Editing a nanobody against a Solirubrobacter anti-anti-sigma factor

The target, an anti-anti-sigma factor from Solirubrobacter: MSSAPEAASYRAPRFEVKVEDEDGAVLLRLHGELDLVSEPVLAVELAKAQGRPLRIDLSELGFMDSTGLRALLTAMREQTDLKLRGPLRPSVQRLLELTQTNTILPFE

The starting nanobody, numbered sequentially rather than by an antibody scheme: EVQLVESGGGLVQPGGSLRLSCAASGFTSEGPVIIHWVRRAPGKGEELVARIYTDSSTTYYADSVKGRFTISADISKNTAYLQMNSLRVEDTAVYYCARTEVRKSDGTVRVESFHWGQGTLVTVSS

Modelled complex:
Amino acid sequence: MSSAPEAASYRAPRFEVKVEDEDGAVLLRLHGELDLVSEPVLAVELAKAQGRPLRIDLSELGFMDSTGLRALLTAMREQTDLKLRGPLRPSVQRLLELTQTNTILPFE
Amino acid sequence: EVQLVESGGGLVQPGGSLRLSCAASGFTSEGPVIIHWVRRAPGKGEELVARIYTDSSTTYYADSVKGRFTISADISKNTAYLQMNSLRVEDTAVYYCARTEVRKSDGTVRVESFHWGQGTLVTVSS
Repeated sequence: MSSAPEAASYRAPRFEVKVEDEDGAVLLRLHGELDLVSEPVLAVELAKAQGRPLRIDLSELGFMDSTGLRALLTAMREQTDLKLRGPLRPSVQRLLELTQTNTILPFE
Repeated sequence: EVQLVESGGGLVQPGGSLRLSCAASGFTSEGPVIIHWVRRAPGKGEELVARIYTDSSTTYYADSVKGRFTISADISKNTAYLQMNSLRVEDTAVYYCARTEVRKSDGTVRVESFHWGQGTLVTVSS
């Protein structure tokens, strides 16, 4: 086992984005953990959605760290028609409350 | 066995250039990959430097390196590169290559695996 990050040895962090079309908007449903390893997967889907109405459903997201939060804040600044959906899982809600970003992010 | 091997680090004067390579072997996935260059400077945490998405050739750069660094990939050699120009003392760090493998199925995009290289040292000093 190398001294590199241990997460790779179990592939314990799991992340999925389900991409759907919702009345001309792109709907991204996130599952799992949003962090350094996984946020680039979200970033690809955000880039594909540029210029279209965009909705991100966070209700099945089990965990998010500061890297994941930064990715959402960046999306908010770069996308002109972005809305987020809850309800949030407890750990994600706590992060947003502690950072006071729940009042900034565009929840619908 | 999966391996990522970085090379190309070394000692260079401010204003100089280096080209880092990240050669990958042992990967069996045929899906898209994301190549990351991450650096760790003395006394600092990790910083994402650059990223390339192999299926779209889309790139990302940290603000601290925009206009000076260029990431690229040669799919036929399974190798990614980081061209570093106009180097500054602040660029001194161990540079790591990392690789996220992605699986796409039925409108779902999933992280399949993630691997780090061992790092290569870049020192910028007069």

All structures and binding changes here are computed predictions, not laboratory measurements.

Problem: Thr100, in the binder's CDR3 loop, grazes target Val37. Is predicted binding worse or better with Thr100Met?

Solution: Much worse, so the starting sequence remains the working design. The mutant cannot be placed reliably on the target, perhaps because methionine is too long for this spot.

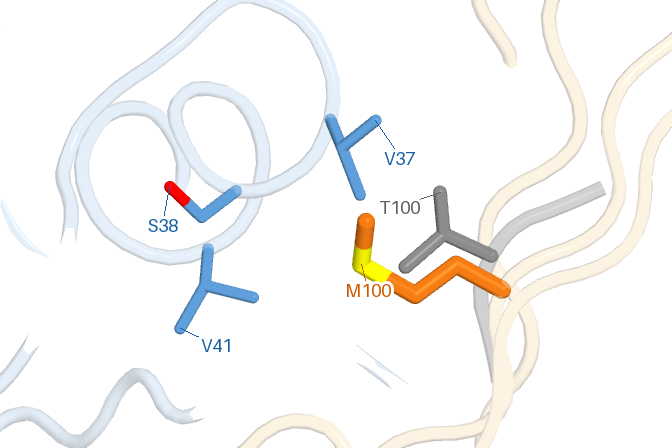
Thr100Met near target Val37, Ser38 and Val41, with the old side chain gray, the new one orange and target residues blue. Dashes in these pictures mark polar contacts in a single prediction; only those that persist from model to model count as bonds in the text.

Problem: CDR3 Thr108 rests against target Glu16. Would Thr108Asn be preferred over the working design?

Solution: No, the working design is predicted to bind better. The mutant's position is uncertain. This stretch pairs with a target strand, and asparagine may favor that extended shape less than beta-branched threonine does.

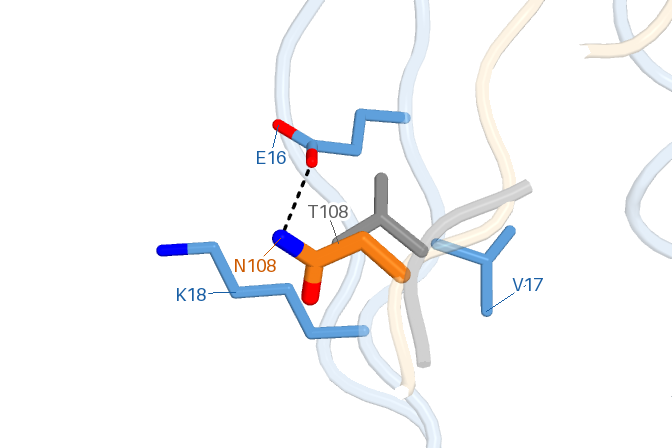
Thr108Asn beside target Glu16, Val17 and Lys18.

Problem: CDR3 Arg110 also touches target Glu16. Is Arg110Tyr predicted to be an improvement?

Solution: No, a step backward, with no dependable model of the complex. A rigid ring may fit here less well than a flexible chain.

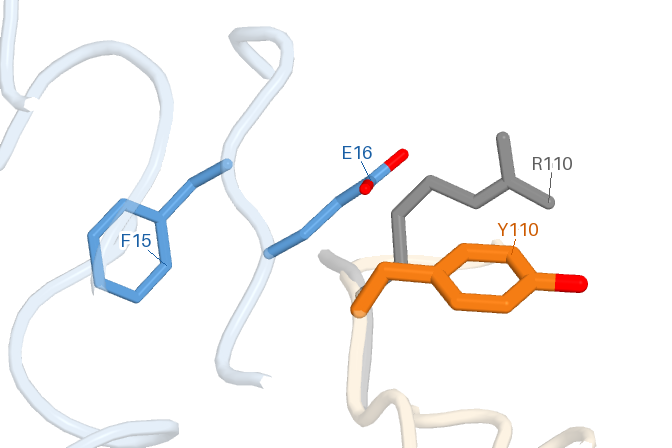
Arg110Tyr beside target Phe15 and Glu16.

Problem: CDR2 Tyr53 lies against target Pro40 and Val44 and hydrogen-bonds to that proline's backbone. Does Tyr53Phe sacrifice binding strength?

Solution: No, predicted strength improves, and the edit joins the working design. Phe53 touches only target Val44, and binder His36 also leaves target Pro40. This nonpolar helix surface may suit a ring without a hydroxyl.

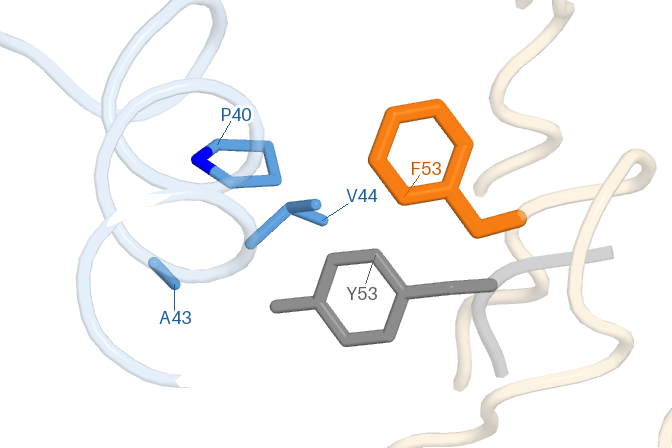
Tyr53Phe with target Pro40, Ala43 and Val44.

Problem: Binder Thr108 now touches target Glu16 and Lys18. Does Thr108His make a weaker binder?

Solution: Yes, far weaker in prediction, and its placement is unclear. Like asparagine, histidine lacks the beta branch that may steady this strand.

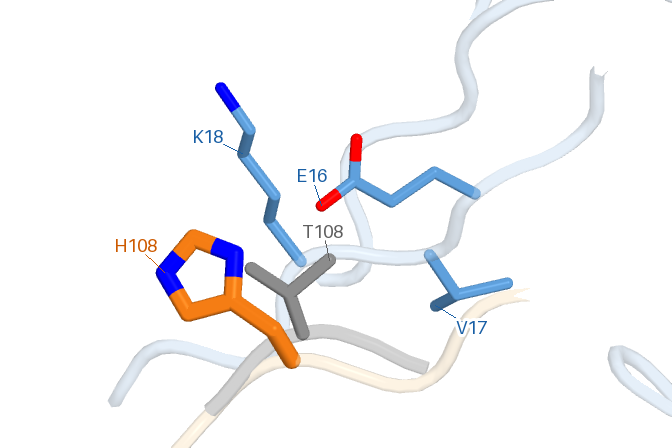
Thr108His beside target Glu16, Val17 and Lys18.

Problem: Binder Arg110 now touches target Pro13 and forms a salt bridge with target Glu16. True or false: Arg110Met would boost affinity.

Solution: False; predicted affinity stays about level, and arginine is kept. Methionine still lies against target Glu16, suggesting that a long, flexible chain matters more than charge.

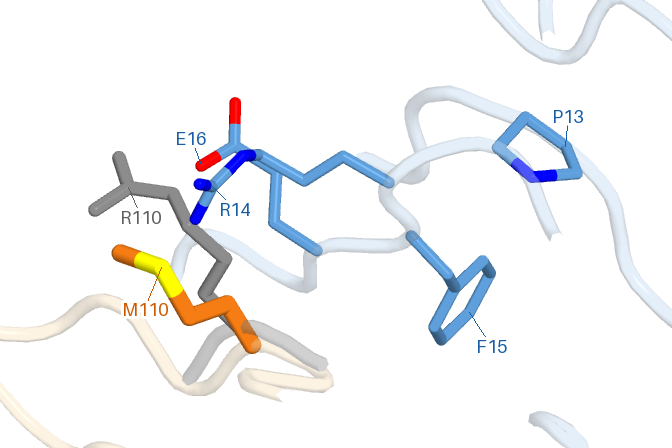
Arg110Met with target Pro13, Arg14, Phe15 and Glu16.

Problem: CDR2 Arg51 forms a salt bridge with target Glu39, hydrogen-bonds to the target's Leu36 backbone and touches its Pro40. CDR3 His115 touches target Ser9. Would a mutant combining Arg51Met and His115Tyr be preferred?

Solution: No, the working design is expected to bind better. The binder shifts, with Met51 against target Pro40, Ala43 and Val44, and Tyr115 brushing target Ala8. Losing arginine's polar bonds may be the cost, but neither edit is tested alone.

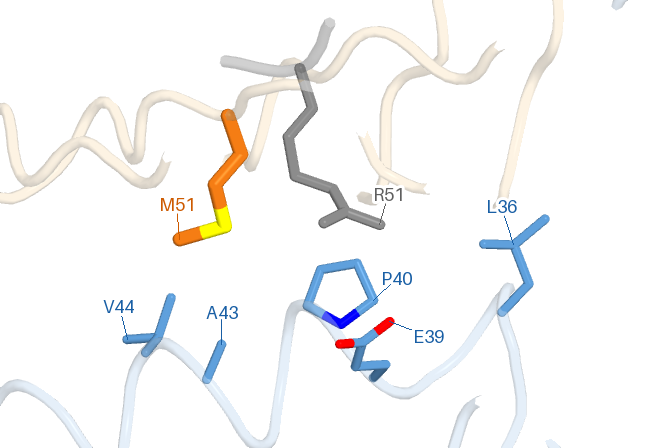
Arg51Met among target Leu36, Glu39, Pro40, Ala43 and Val44.

Problem: CDR3 Ser113 has no consistent partner on the target. Does Ser113Met sacrifice binding strength?

Solution: Yes, predicted strength falls, and no reliable arrangement emerges. There may be room only for a small residue.

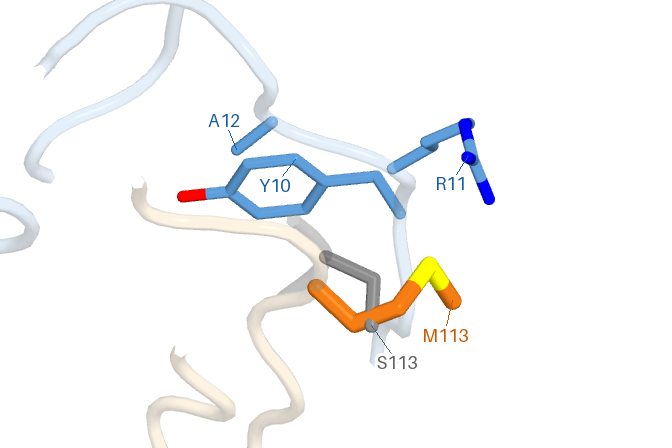
Ser113Met near target Tyr10, Arg11 and Ala12.

Problem: CDR3 Glu112 likewise makes no lasting target contact. Does Glu112Ala weaken the binder?

Solution: No, predicted binding is essentially unchanged, and the edit is not adopted. Alanine finds no partner either, so the charge seems dispensable.

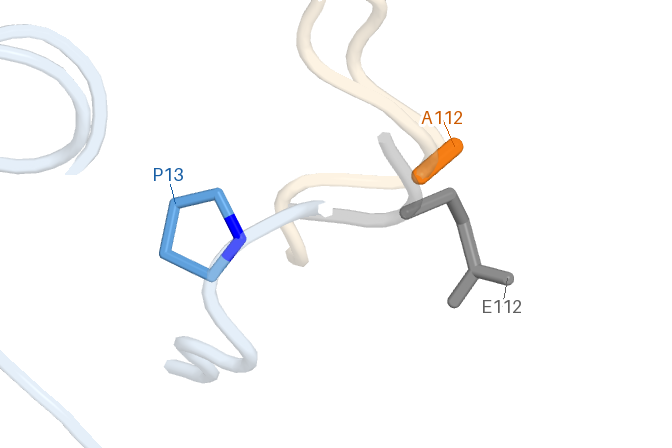
Glu112Ala near target Pro13.

Problem: True or false: Glu112Leu, at that same unengaged binder position, would boost affinity.

Solution: False; predicted affinity drops sharply, and the binder's placement becomes uncertain. Contacts do not explain this, though alanine's tolerance points to leucine's nonpolar bulk rather than the lost charge.

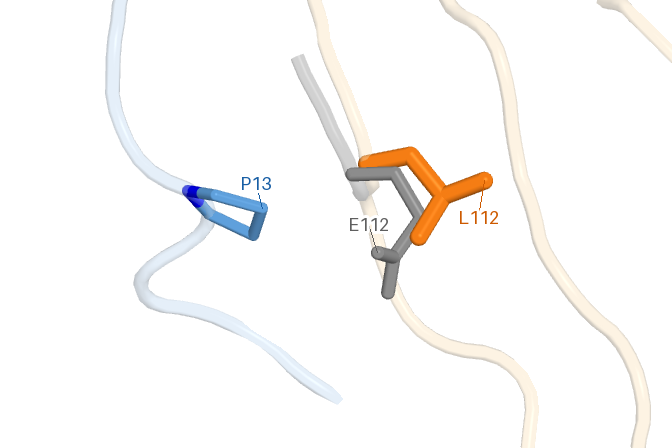
Glu112Leu near target Pro13.

Problem: Binder His115 rests on target Ser9. Is predicted binding worse or better with His115Gln?

Solution: Better, and the edit is carried forward. Glutamine makes no persistent target contact, so the contacts leave this gain unexplained.

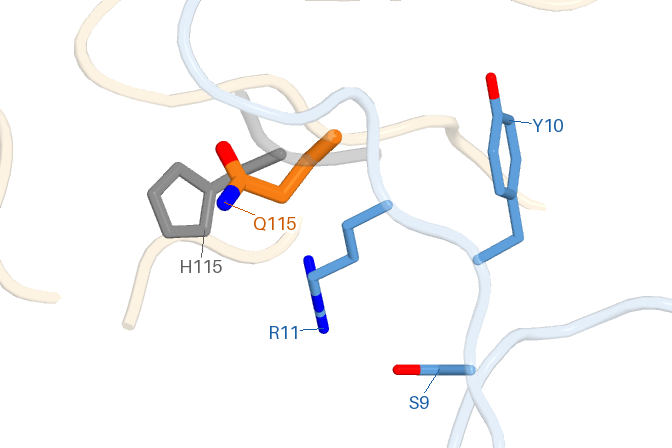
His115Gln near target Ser9, Tyr10 and Arg11.

Problem: CDR3 Gly107 shares a backbone hydrogen bond with target Val19. Would Gly107Tyr be preferred over the working design?

Solution: Yes, it is predicted to bind better and is kept. The backbone bond persists, while binder Thr100 gains a hydrogen bond to the target's Val37 backbone and binder Thr108 leaves target Lys18. Replacing flexible glycine may stabilize the paired strand.

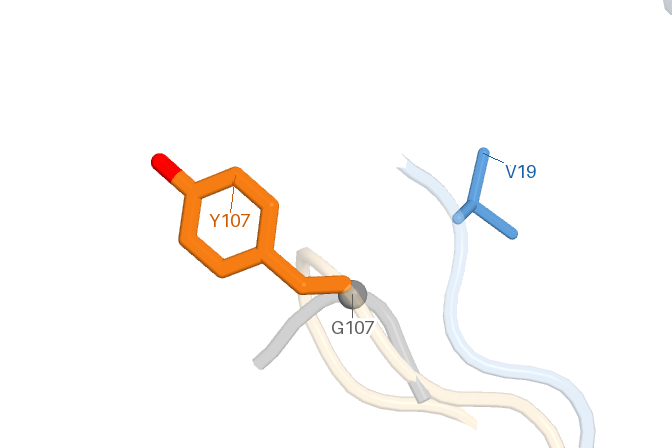
Gly107Tyr beside target Val19.

Problem: Binder Thr108 touches target Glu16, and CDR3 Phe114 lies against target Arg14 and Val37. Is Thr108Ile together with Phe114Glu predicted to be an improvement?

Solution: Yes, an improvement, and both edits enter the working design. Ile108 stays against target Glu16, and Glu114 forms a salt bridge with target Arg14. The binder shifts, bringing its Ile34, Phe53 and Tyr60 onto target Val37, Val41 and Leu36, respectively. Charge pairing and isoleucine's strand preference could both help, but their effects cannot be separated.

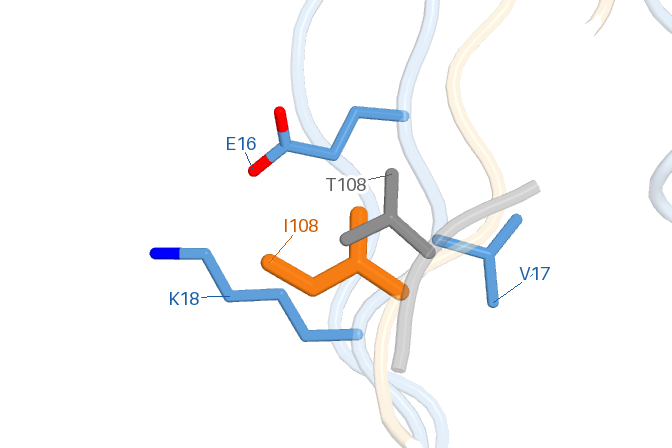
Thr108Ile beside target Glu16, Val17 and Lys18.

Problem: Binder Tyr107 holds the backbone bond to target Val19. Does the reversal Tyr107Gly make a weaker binder?

Solution: Yes, modelled binding is far weaker. That bond survives, but the newly gained contacts of binder Ile34, Phe53 and Tyr60 disappear. This supports the idea that tyrosine helps by shaping the loop.

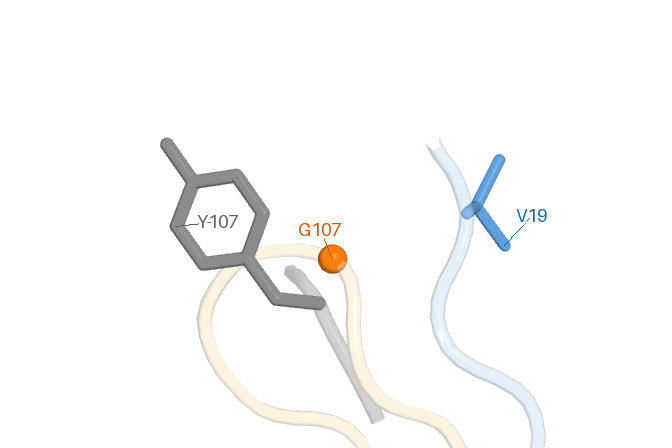
Tyr107Gly beside target Val19.

Problem: CDR1 Ile34 sits against target Val37. True or false: Ile34Val would boost affinity.

Solution: False; predicted affinity falls steeply. Val34 meets target Pro40 instead, and the shifted binder loses its Phe53 contact with target Val41 and its Tyr60 contact with target Leu36. Isoleucine's extra carbon may help seat this whole face.

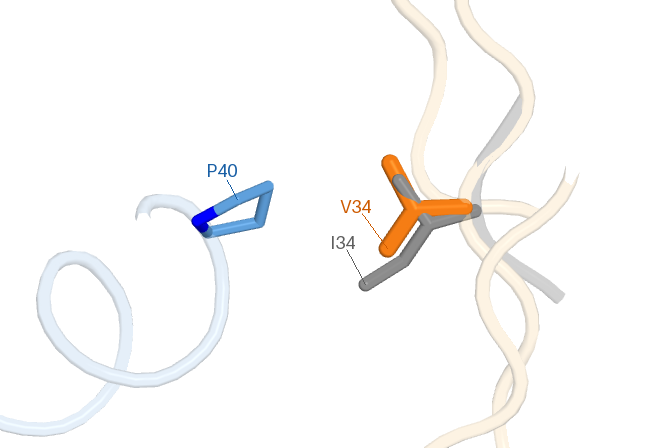
Ile34Val near target Pro40, with the old binder overlaid on the new pose.

Problem: Binder Phe53 touches target Pro40 and Val41, while binder Glu114 pairs with target Arg14. Is predicted binding worse or better with Phe53Lys plus Glu114Ile?

Solution: Much worse, with no trustworthy bound structure. One edit puts charge at a nonpolar patch and the other removes a salt bridge; either or both could be responsible.

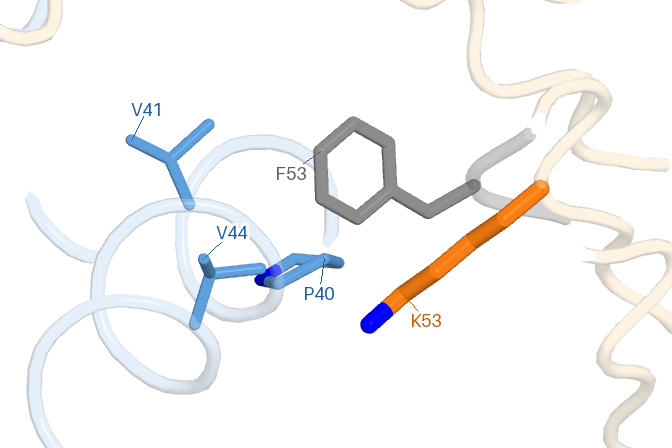
Phe53Lys with target Pro40, Val41 and Val44.

Problem: Binder Arg110 touches target Pro13 and pairs with target Glu16. Would Arg110Ser be preferred over the working design?

Solution: No, the working design is predicted to bind far better. Serine touches both target residues, with a hydrogen bond replacing the salt bridge. Since methionine is tolerated in an earlier design, lost length may matter more than lost charge.

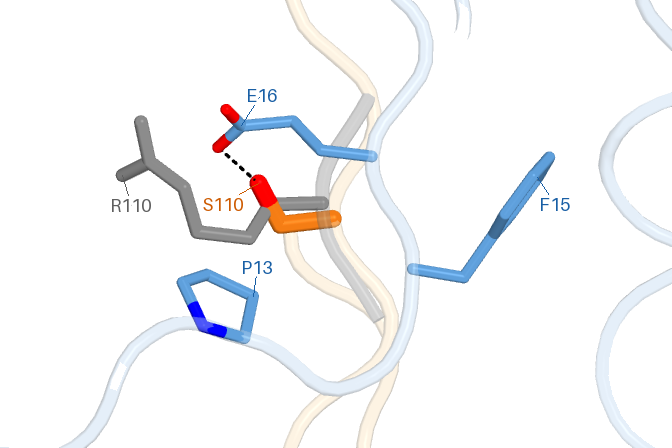
Arg110Ser with target Pro13, Phe15 and Glu16.

Problem: CDR3 Val109 shares a backbone hydrogen bond with target Val17 and nestles against target Val41 and Glu45. Does Val109Thr sacrifice binding strength?

Solution: Yes, predicted strength declines. Threonine keeps those contacts, reaches target Val44 and hydrogen-bonds to target Glu45, but the binder shifts and its Ile34 leaves target Val37. A hydroxyl may be costly to bury between the target's strand and helix.

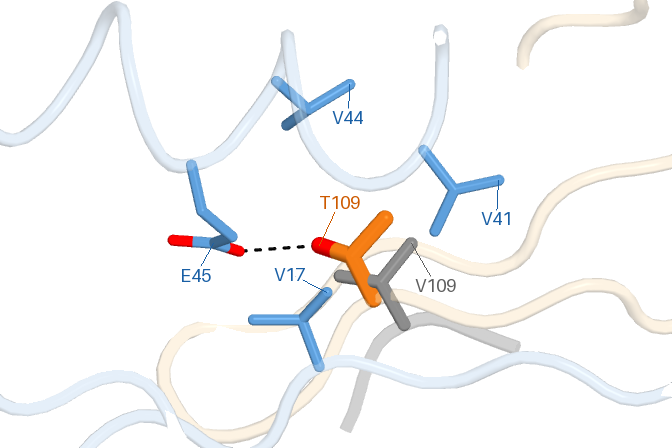
Val109Thr among target Val17, Val41, Val44 and Glu45.

The best design carries Tyr53Phe, Gly107Tyr, Thr108Ile, Phe114Glu and His115Gln. It is predicted to bind far better than the start, with a confidently modelled interface.

Its sequence: EVQLVESGGGLVQPGGSLRLSCAASGFTSEGPVIIHWVRRAPGKGEELVARIFTDSSTTYYADSVKGRFTISADISKNTAYLQMNSLRVEDTAVYYCARTEVRKSDYIVRVESEQWGQGTLVTVSS

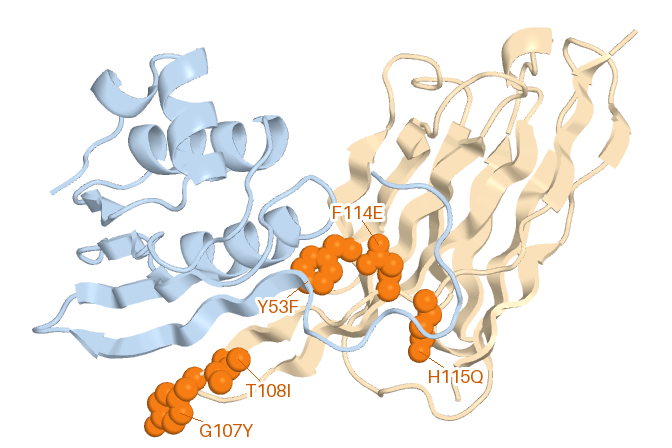
The final complex, with the target pale blue, the binder pale orange and side chains that differ from the start as orange spheres.

Against this target, the predictions favor a CDR3 whose backbone at positions 107, 109 and 111 pairs with the target strand from Arg14 to Val19. Along that binder stretch, they favor tyrosine over glycine at 107, a beta-branched residue at 108, nonpolar valine at 109 and a long, flexible chain at 110. Binder Ile34 and Phe53 cover the target's nonpolar Val37, Pro40 and Val41. Binder Arg51 and Glu114 complement target Glu39 and Arg14, though both positions are tested only in paired edits. Glutamine is preferred to histidine at binder position 115.

The predictions argue against methionine at binder positions 100 and 113, leucine at 112, asparagine or histidine at 108, tyrosine or serine at 110, a hydroxyl at 109 and shortening Ile34.